A tryptophan, set in a strand and flanked by aliphatic side chains and charged loops, marks the binding site on this cupin type-2 domain-containing protein from Chloroflexota. The binder is an antibody Fv with a heavy chain (HC) and a light chain (LC). All structures and changes in binding described here come from computation, not measurement.

Target sequence: MEITTPNAKYWKASVKSSEQITQSIHEGEGEITRYKIVGDQKYLPINYELWELEPGVSEGDHTHDTPNLAEIYHFLEGNGVITINGEEVKVTKDDTVLVPPGIDHGVYNTDSTETLRMLIIWGISNN

Starting binder: VH: EVQLVESGGGLVQPGGSLRLSCAASGFFFITSAIHWVRQAPGKGLEWVAVVIVYDGKTNYADSVKGRFTISADTSKNTAYLQMNSLRAEDTAVYYCSRRDILDLDPVFYWGQGTLVTVSS VL: DIQMTQSPSSLSASVGDRVTITCRASQDIKYSLAWYQQKPGKAPKLLIYSATTLYSGVPSRFSGSRSGTDFTLTISSLQPEDFATYYCQQSSSINRPLTFGQGTKVEIK

In silico complex, binder last:
Amino acid sequence: MEITTPNAKYWKASVKSSEQITQSIHEGEGEITRYKIVGDQKYLPINYELWELEPGVSEGDHTHDTPNLAEIYHFLEGNGVITINGEEVKVTKDDTVLVPPGIDHGVYNTDSTETLRMLIIWGISNN
Amino acid sequence: EVQLVESGGGLVQPGGSLRLSCAASGFFFITSAIHWVRQAPGKGLEWVAVVIVYDGKTNYADSVKGRFTISADTSKNTAYLQMNSLRAEDTAVYYCSRRDILDLDPVFYWGQGTLVTVSS
Amino acid sequence: DIQMTQSPSSLSASVGDRVTITCRASQDIKYSLAWYQQKPGKAPKLLIYSATTLYSGVPSRFSGSRSGTDFTLTISSLQPEDFATYYCQQSSSINRPLTFGQGTKVEIK
Repeated sequence: MEITTPNAKYWKASVKSSEQITQSIHEGEGEITRYKIVGDQKYLPINYELWELEPGVSEGDHTHDTPNLAEIYHFLEGNGVITINGEEVKVTKDDTVLVPPGIDHGVYNTDSTETLRMLIIWGISNN
Repeated sequence: EVQLVESGGGLVQPGGSLRLSCAASGFFFITSAIHWVRQAPGKGLEWVAVVIVYDGKTNYADSVKGRFTISADTSKNTAYLQMNSLRAEDTAVYYCSRRDILDLDPVFYWGQGTLVTVSS
Repeated sequence: DIQMTQSPSSLSASVGDRVTITCRASQDIKYSLAWYQQKPGKAPKLLIYSATTLYSGVPSRFSGSRSGTDFTLTISSLQPEDFATYYCQQSSSINRPLTFGQGTKVEIK
């Protein structure tokens, strides 16, 4: 379903109608389903997506230093691990992880049956 | 809505100079990579230069390096292409094109182009 | 530098025909390829990005595929408004050159 152009008062989209892309991210295992739930906008200097990782799927370890980005992962459902400079940090529903620039990281759905769902917010870092 | 409007094209003699402008609206300028791409009459698309707006980093095609300078002015939401030492082979329609550097998908928006003619 | 080799340079086809255009990258670019349609006097119009993803508002008769470094644009049933020149574009890095195929002119016979 196409993402609608925002009107003058507000903009609303739902996951069902959002642009969906399924692809391997940062050489991880399997493919991540990305939902571009806000679309193009000029009010906040961030990007904002919902991601779904099926069991065993991962975003490969990577670092944001070109461009210099910071990311927030907020977990909505499921269980997994985010790796921070090689340290495995367990994540589950309602956990939030901020990853500063220059920190190597990757997210992994380590569960055998449940989808790992998260919101991801990222933007340019001043540091 | 996203808009890119090029201006500053015209007729110029070899060895001359022109400055092209790319006025941007409808998106965050600071999160942009702005490219210039040109197309000679009857020919294909040729990349010219890029500027990453937030940090000012640039890159150039070998054919223009040392002669062209790309820049961005965040106070005016405008990118520029300063073209010096122009040659006949620089004759082309010049497009500006933008992608969001935060977007994982390389989706480019294009302006309508501005014609530069370099002839004696 | 990454080079894109696009073929054919031109083709003639009838309305309703299936049309296939190919680009080959000189090295692995993963899915960092877009397809554009350009009509005379107009800027390129995005059709496909990330090699296979249909851009919003583009008719479903357009599709893209990848096999290694070989990329294909397919028009399943050519329409009168589809004759134009088509370009592939790679953009595997934010601050590096965009590279374009030479273009394919599609003419209606």

Each chain is numbered sequentially, and residues without an HC or LC label belong to the target. In the starting model, CDR-H3 lays HC L102 and HC L104 against the tryptophan, W122, while HC D103 pairs with K36 and HC D105 with R34 and K36. HC F28 lies along the loop from K42 to P45, and LC K30 pairs with E27. Each mutant is built on the running best, initially this design, and compared with it.

According to the prediction, substituting L to H at HC position 102 makes the binder far worse at holding the target. The leucine packs against I46, L69, W122 and G123, and its backbone hydrogen-bonds to N47 and W122. The histidine mutant has no reliable pose, so its contacts cannot be read. A polar, flat ring is probably a poor match for this hydrophobic patch.

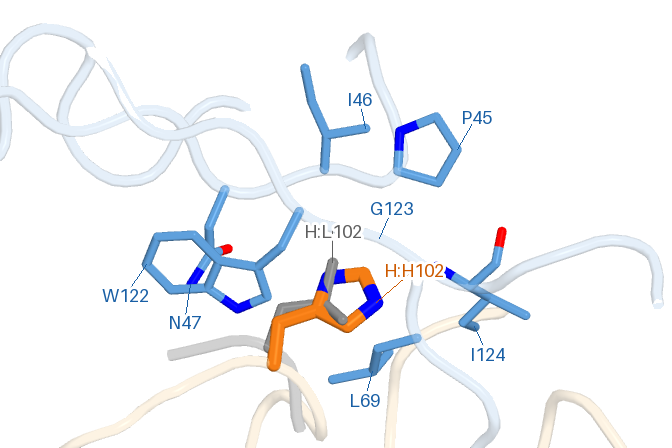
L to H at HC position 102, near I46, L69, W122 and G123, with the old side chain gray, the new one orange and target residues blue. These views use one predicted model apiece and draw its polar contacts as dashes; only those that persist from model to model count as bonds in the text.

Changing S to N at LC position 56, in CDR-L2, is expected to leave binding as is. Neither side chain makes a lasting contact with the target, so the exchange of small polar groups has little to act on. Elsewhere, the salt bridge from LC K30 to E27 disappears without evident cost. The serine stays.

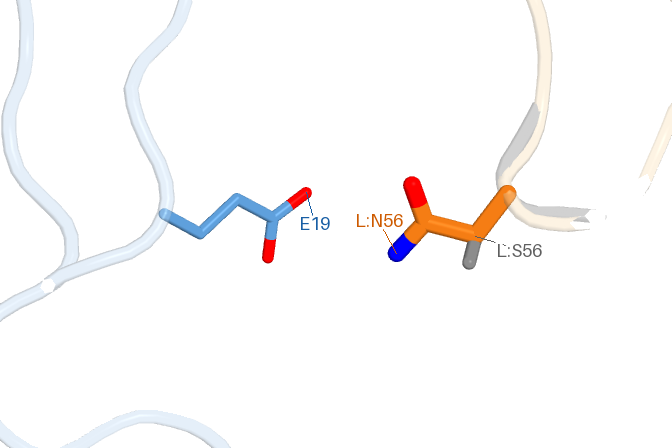
S to N at LC position 56, with E19 shown and the old binder laid onto the new pose.

When Y to Q at HC position 54 is modeled, the stability of the complex is essentially unaffected. This CDR-H2 tyrosine rests on P67 and I124, whereas glutamine keeps only I124. Meanwhile HC I101 and LC I94 gain contact with T66, which may offset the loss. The aromatic ring appears dispensable, but the substitution brings no advantage and is not kept.

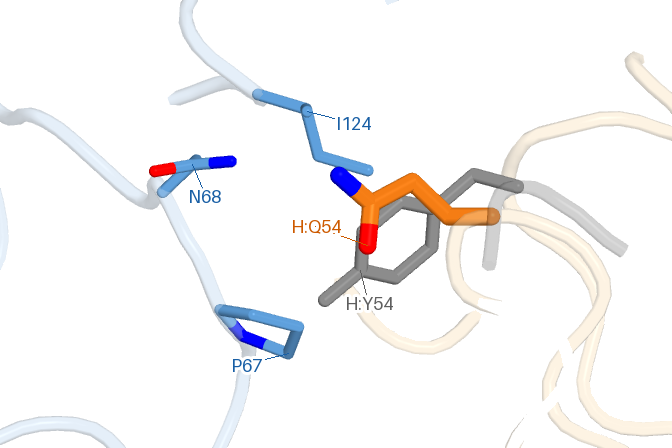
Y to Q at HC position 54, beside P67, N68 and I124.

After L to W at HC position 104, the binder is predicted to hold the target about as tightly as the running best does. Leucine touches R34 and W122; the larger indole leaves R34 and reaches H26, W51 and H64 as well as W122. HC D105 gains a hydrogen bond to Q23 but loses its salt bridge to K36. There is evidently room for bulk, though with no net reward, and leucine is retained.

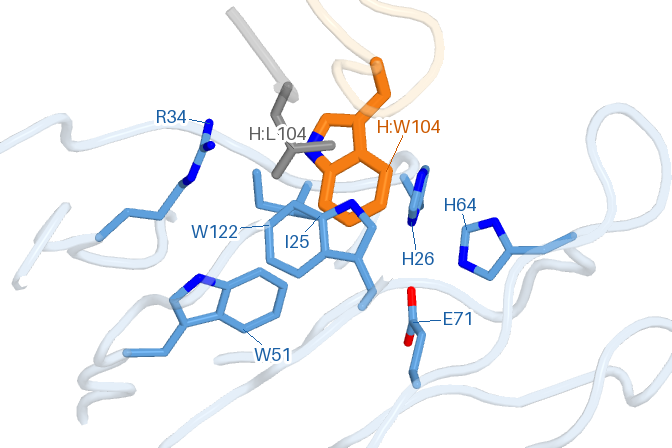
L to W at HC position 104, among H26, R34, W51, H64 and W122.

In the prediction, F to Y at HC position 28 makes the binder no better or worse at holding the target. Both rings lie along K42, Y43, L44 and P45, and tyrosine adds a hydrogen bond to the Y43 backbone. A hydroxyl must give up water to form such a bond, which may explain why nothing is gained. This CDR-H1 position remains phenylalanine.

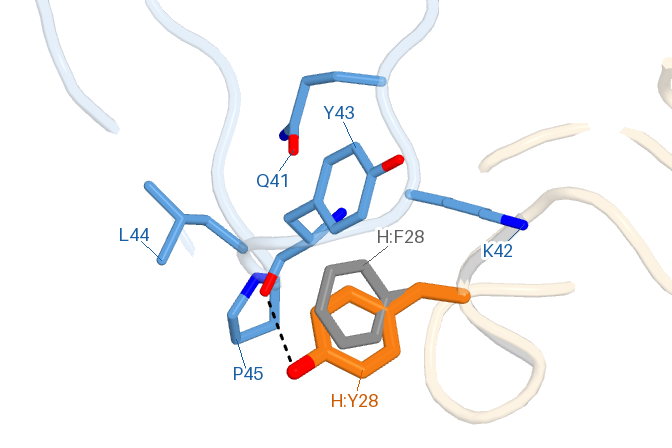
F to Y at HC position 28, along the target loop from Q41 to P45.

Substituting T to S at HC position 31, also in CDR-H1, is expected to weaken binding. Threonine only grazes P45 and I124, yet without its methyl group the binder has no dependable pose. Such light contacts hardly explain the result, although the branched side chain may fill a small gap or help shape the loop.

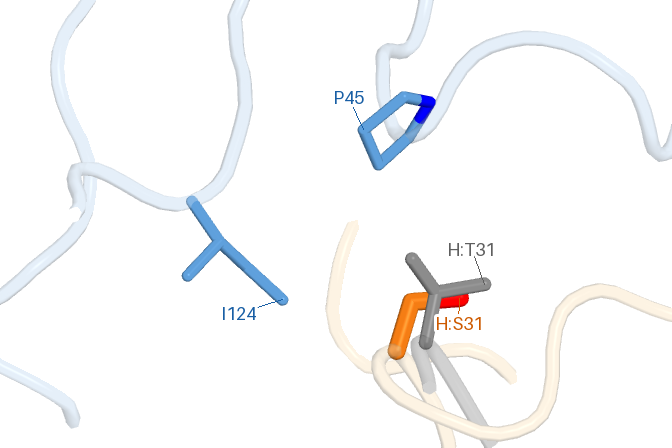
T to S at HC position 31, near P45 and I124.

Modeling Y to W at LC position 49 leaves the complex about as stable as before. The framework tyrosine just brushes E19 and I21, while tryptophan settles against I21. The salt bridge from LC K30 to E27 is again absent. The added packing seems too modest to matter, and the running best is still the starting design.

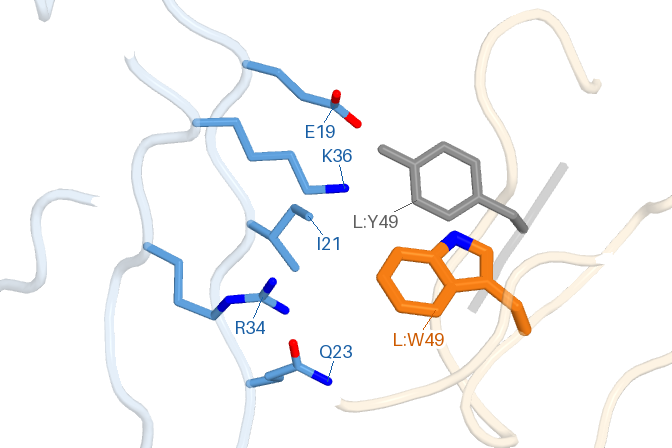
Y to W at LC position 49, with E19, I21, Q23, R34 and K36 shown.

With L to S at HC position 104, the modeled binder holds the target more loosely than the running best does. Serine makes no steady contact where leucine packs on R34 and W122. HC D105 also loses K36, but it does so in the tryptophan mutant without an overall penalty. The likelier cause is therefore the missing nonpolar bulk.

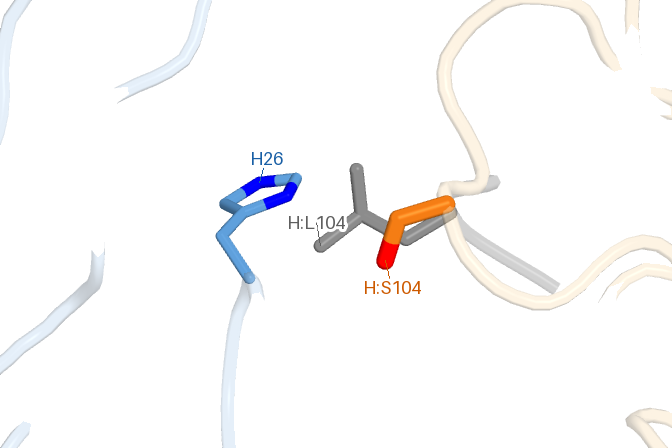
L to S at HC position 104, with H26 shown and the old binder laid onto the new pose.

According to the prediction, T to R at LC position 53 makes the binder better at holding the target. The short CDR-L2 threonine has no consistent contact, but arginine reaches I21 and packs against it. Arginine has a long hydrocarbon stem beneath its charged tip, and since no salt bridge appears, the benefit plausibly comes from reach. This mutant becomes the running best.

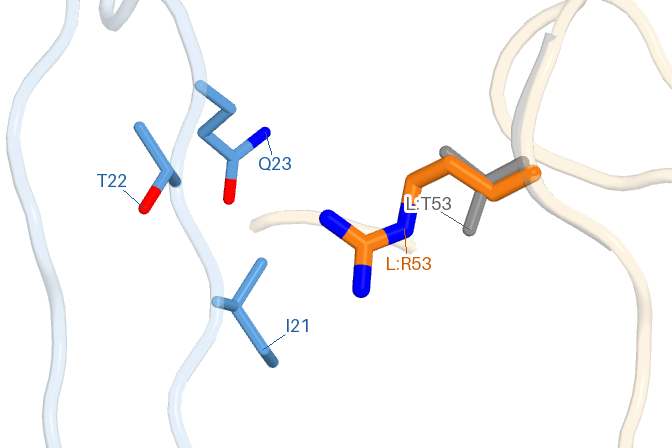
T to R at LC position 53, beside I21, T22 and Q23, with the old binder laid onto the new pose.

Changing T to D at HC position 31 is expected to weaken binding greatly. In the running best, threonine packs on I124; with aspartate, no trustworthy pose emerges. Like serine, aspartate lacks the methyl group, and it also brings a charge toward nonpolar surface. That combination could account for the heavy penalty.

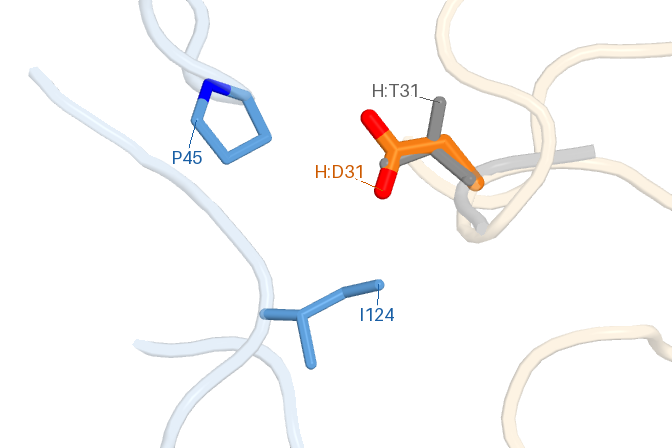
T to D at HC position 31, near P45 and I124, with the mutant laid onto the earlier design's pose.

When I to H at HC position 101 is modeled, the complex is strongly destabilized. This CDR-H3 isoleucine also packs on I124, and the histidine mutant cannot be placed with confidence. As at neighboring HC position 102, the surface appears to suit an aliphatic side chain better than a polar ring.

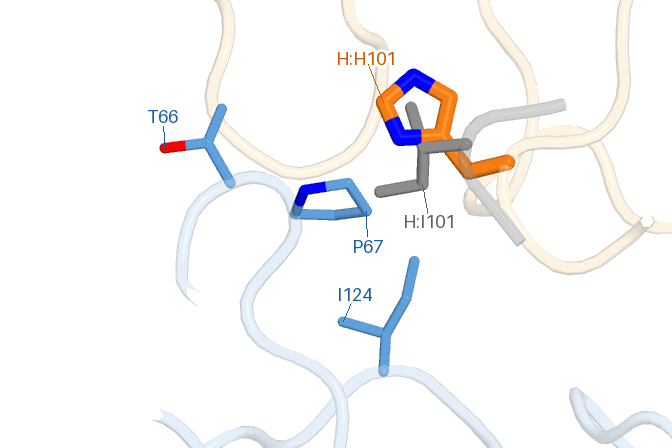
I to H at HC position 101, near T66, P67 and I124.

After F to N at HC position 28, the binder is predicted to hold the target more tightly than the running best does. Phenylalanine spreads across K42 to P45, while asparagine packs only on P45 and hydrogen-bonds to the L44 backbone. Elsewhere, HC T31 gains packing on P45 and HC D103 a hydrogen bond to N47. Since tyrosine also finds a backbone partner without benefit, compactness may matter here, letting nearby residues seat better. The asparagine joins LC R53 in the running best.

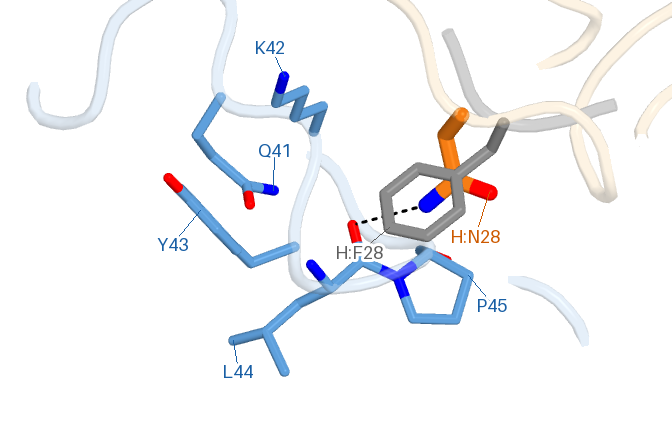
F to N at HC position 28, along the target loop from Q41 to P45.

By prediction, L to I at HC position 104 leaves the binder no better or worse at holding the target. Leucine now contacts I25, R34, W51 and W122, and isoleucine keeps all but I25. Nearby, N47 trades a hydrogen bond with HC D103 for one with the HC L102 backbone. Together with the tryptophan and serine mutants, this suggests that hydrophobic bulk matters more than exact shape. Leucine stays.

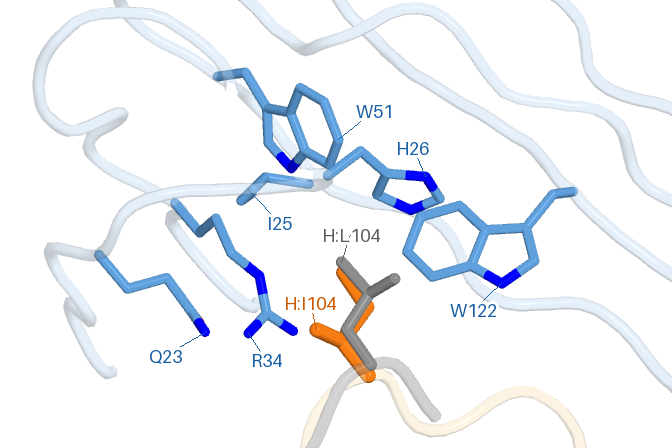
L to I at HC position 104, among I25, R34, W51 and W122.

Substituting D to N at HC position 100, in CDR-H3, is expected to improve binding. Aspartate has no stable partner on the target, whereas asparagine hydrogen-bonds to N47. HC R98 gains a salt bridge to D40, and HC N28 now bonds to the backbones of Q41 and K42, although HC L104 loses its contact with W122. The amide keeps nearly the same shape while adding a donor, and removing a negative charge may ease the approach to D40. The substitution is carried into the running best.

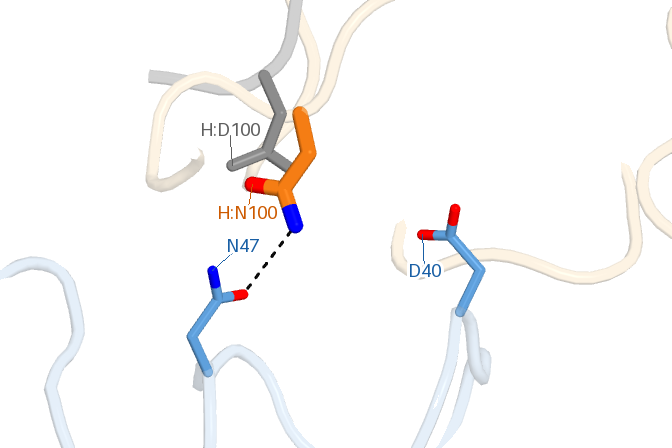
D to N at HC position 100, with D40 and N47 shown.

When N to R at HC position 28 is modeled, the complex is destabilized. Arginine preserves the hydrogen bonds to the Q41 and K42 backbones and extends the packing on K42 and P45 to Y43 and L44. The contacts therefore do not explain the loss. Ordering a long, flexible side chain and placing its charge near K42 are possible costs, and the asparagine is retained.

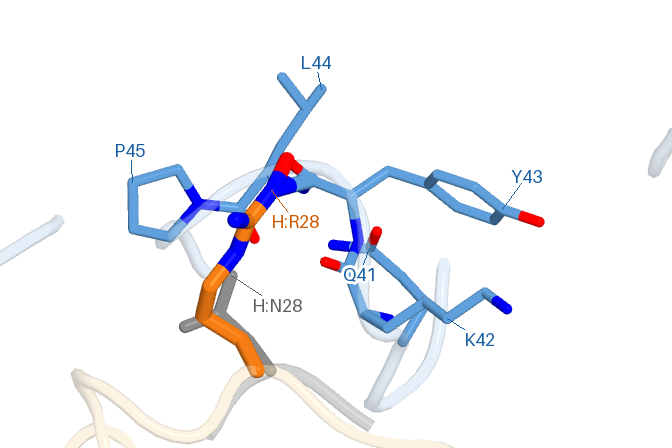
N to R at HC position 28, along the target loop from Q41 to P45.

After N to H at HC position 100, the binder is predicted to hold the target more loosely than the running best does. Histidine keeps the hydrogen bond to N47 and adds packing against D40, so no lost contact accounts for the outcome. The bond alone is apparently not enough, and the ring may fit less comfortably than the smaller amide.

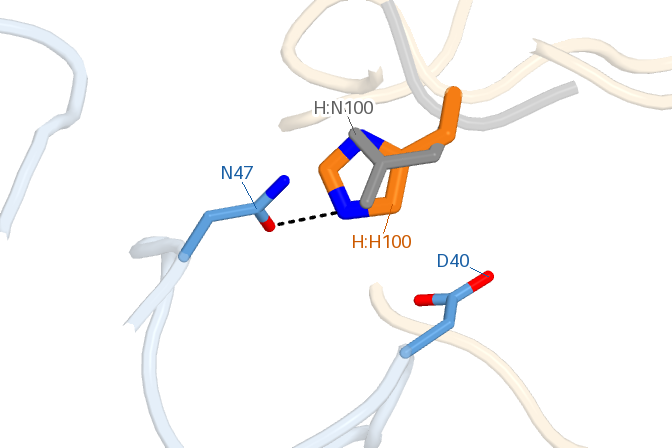
N to H at HC position 100, with D40 and N47 shown.

The best design overall carries T to R at LC position 53, F to N at HC position 28 and D to N at HC position 100. Its interface is modeled with confidence, and it is predicted to bind far better than the starting design.

Final binder: VH: EVQLVESGGGLVQPGGSLRLSCAASGFNFITSAIHWVRQAPGKGLEWVAVVIVYDGKTNYADSVKGRFTISADTSKNTAYLQMNSLRAEDTAVYYCSRRNILDLDPVFYWGQGTLVTVSS VL: DIQMTQSPSSLSASVGDRVTITCRASQDIKYSLAWYQQKPGKAPKLLIYSATRLYSGVPSRFSGSRSGTDFTLTISSLQPEDFATYYCQQSSSINRPLTFGQGTKVEIK

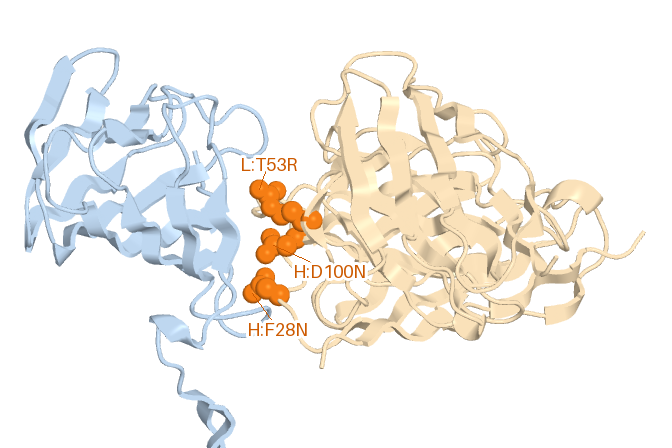
The whole final complex, with the target pale blue, the binder pale orange and the side chains that differ from the start as orange spheres.

For this target, the predictions favor an aliphatic center: HC L102 against I46, L69 and W122, HC I101 against I124, and a sizable hydrophobic side chain at HC position 104, near R34. HC position 31 is best left as threonine, beside P45. Around this center they favor compact, neutral amides, with HC N28 meeting the backbone of the Q41 to P45 loop and HC N100 meeting N47. A long arginine at LC position 53 reaches I21 and the T22 backbone. Salt bridges from HC R98 to D40, HC D105 to R34 and K36, and LC K30 to E27 complete the modeled interface, though none is tested by direct substitution.

The predictions disfavor histidine at HC positions 100, 101 and 102, serine or aspartate at HC position 31, serine at HC position 104 and arginine at HC position 28. HC position 54 and LC positions 49 and 56 tolerate the changes tried. Throughout, the size and chemistry of a side chain appear to count for more than how many target residues it touches.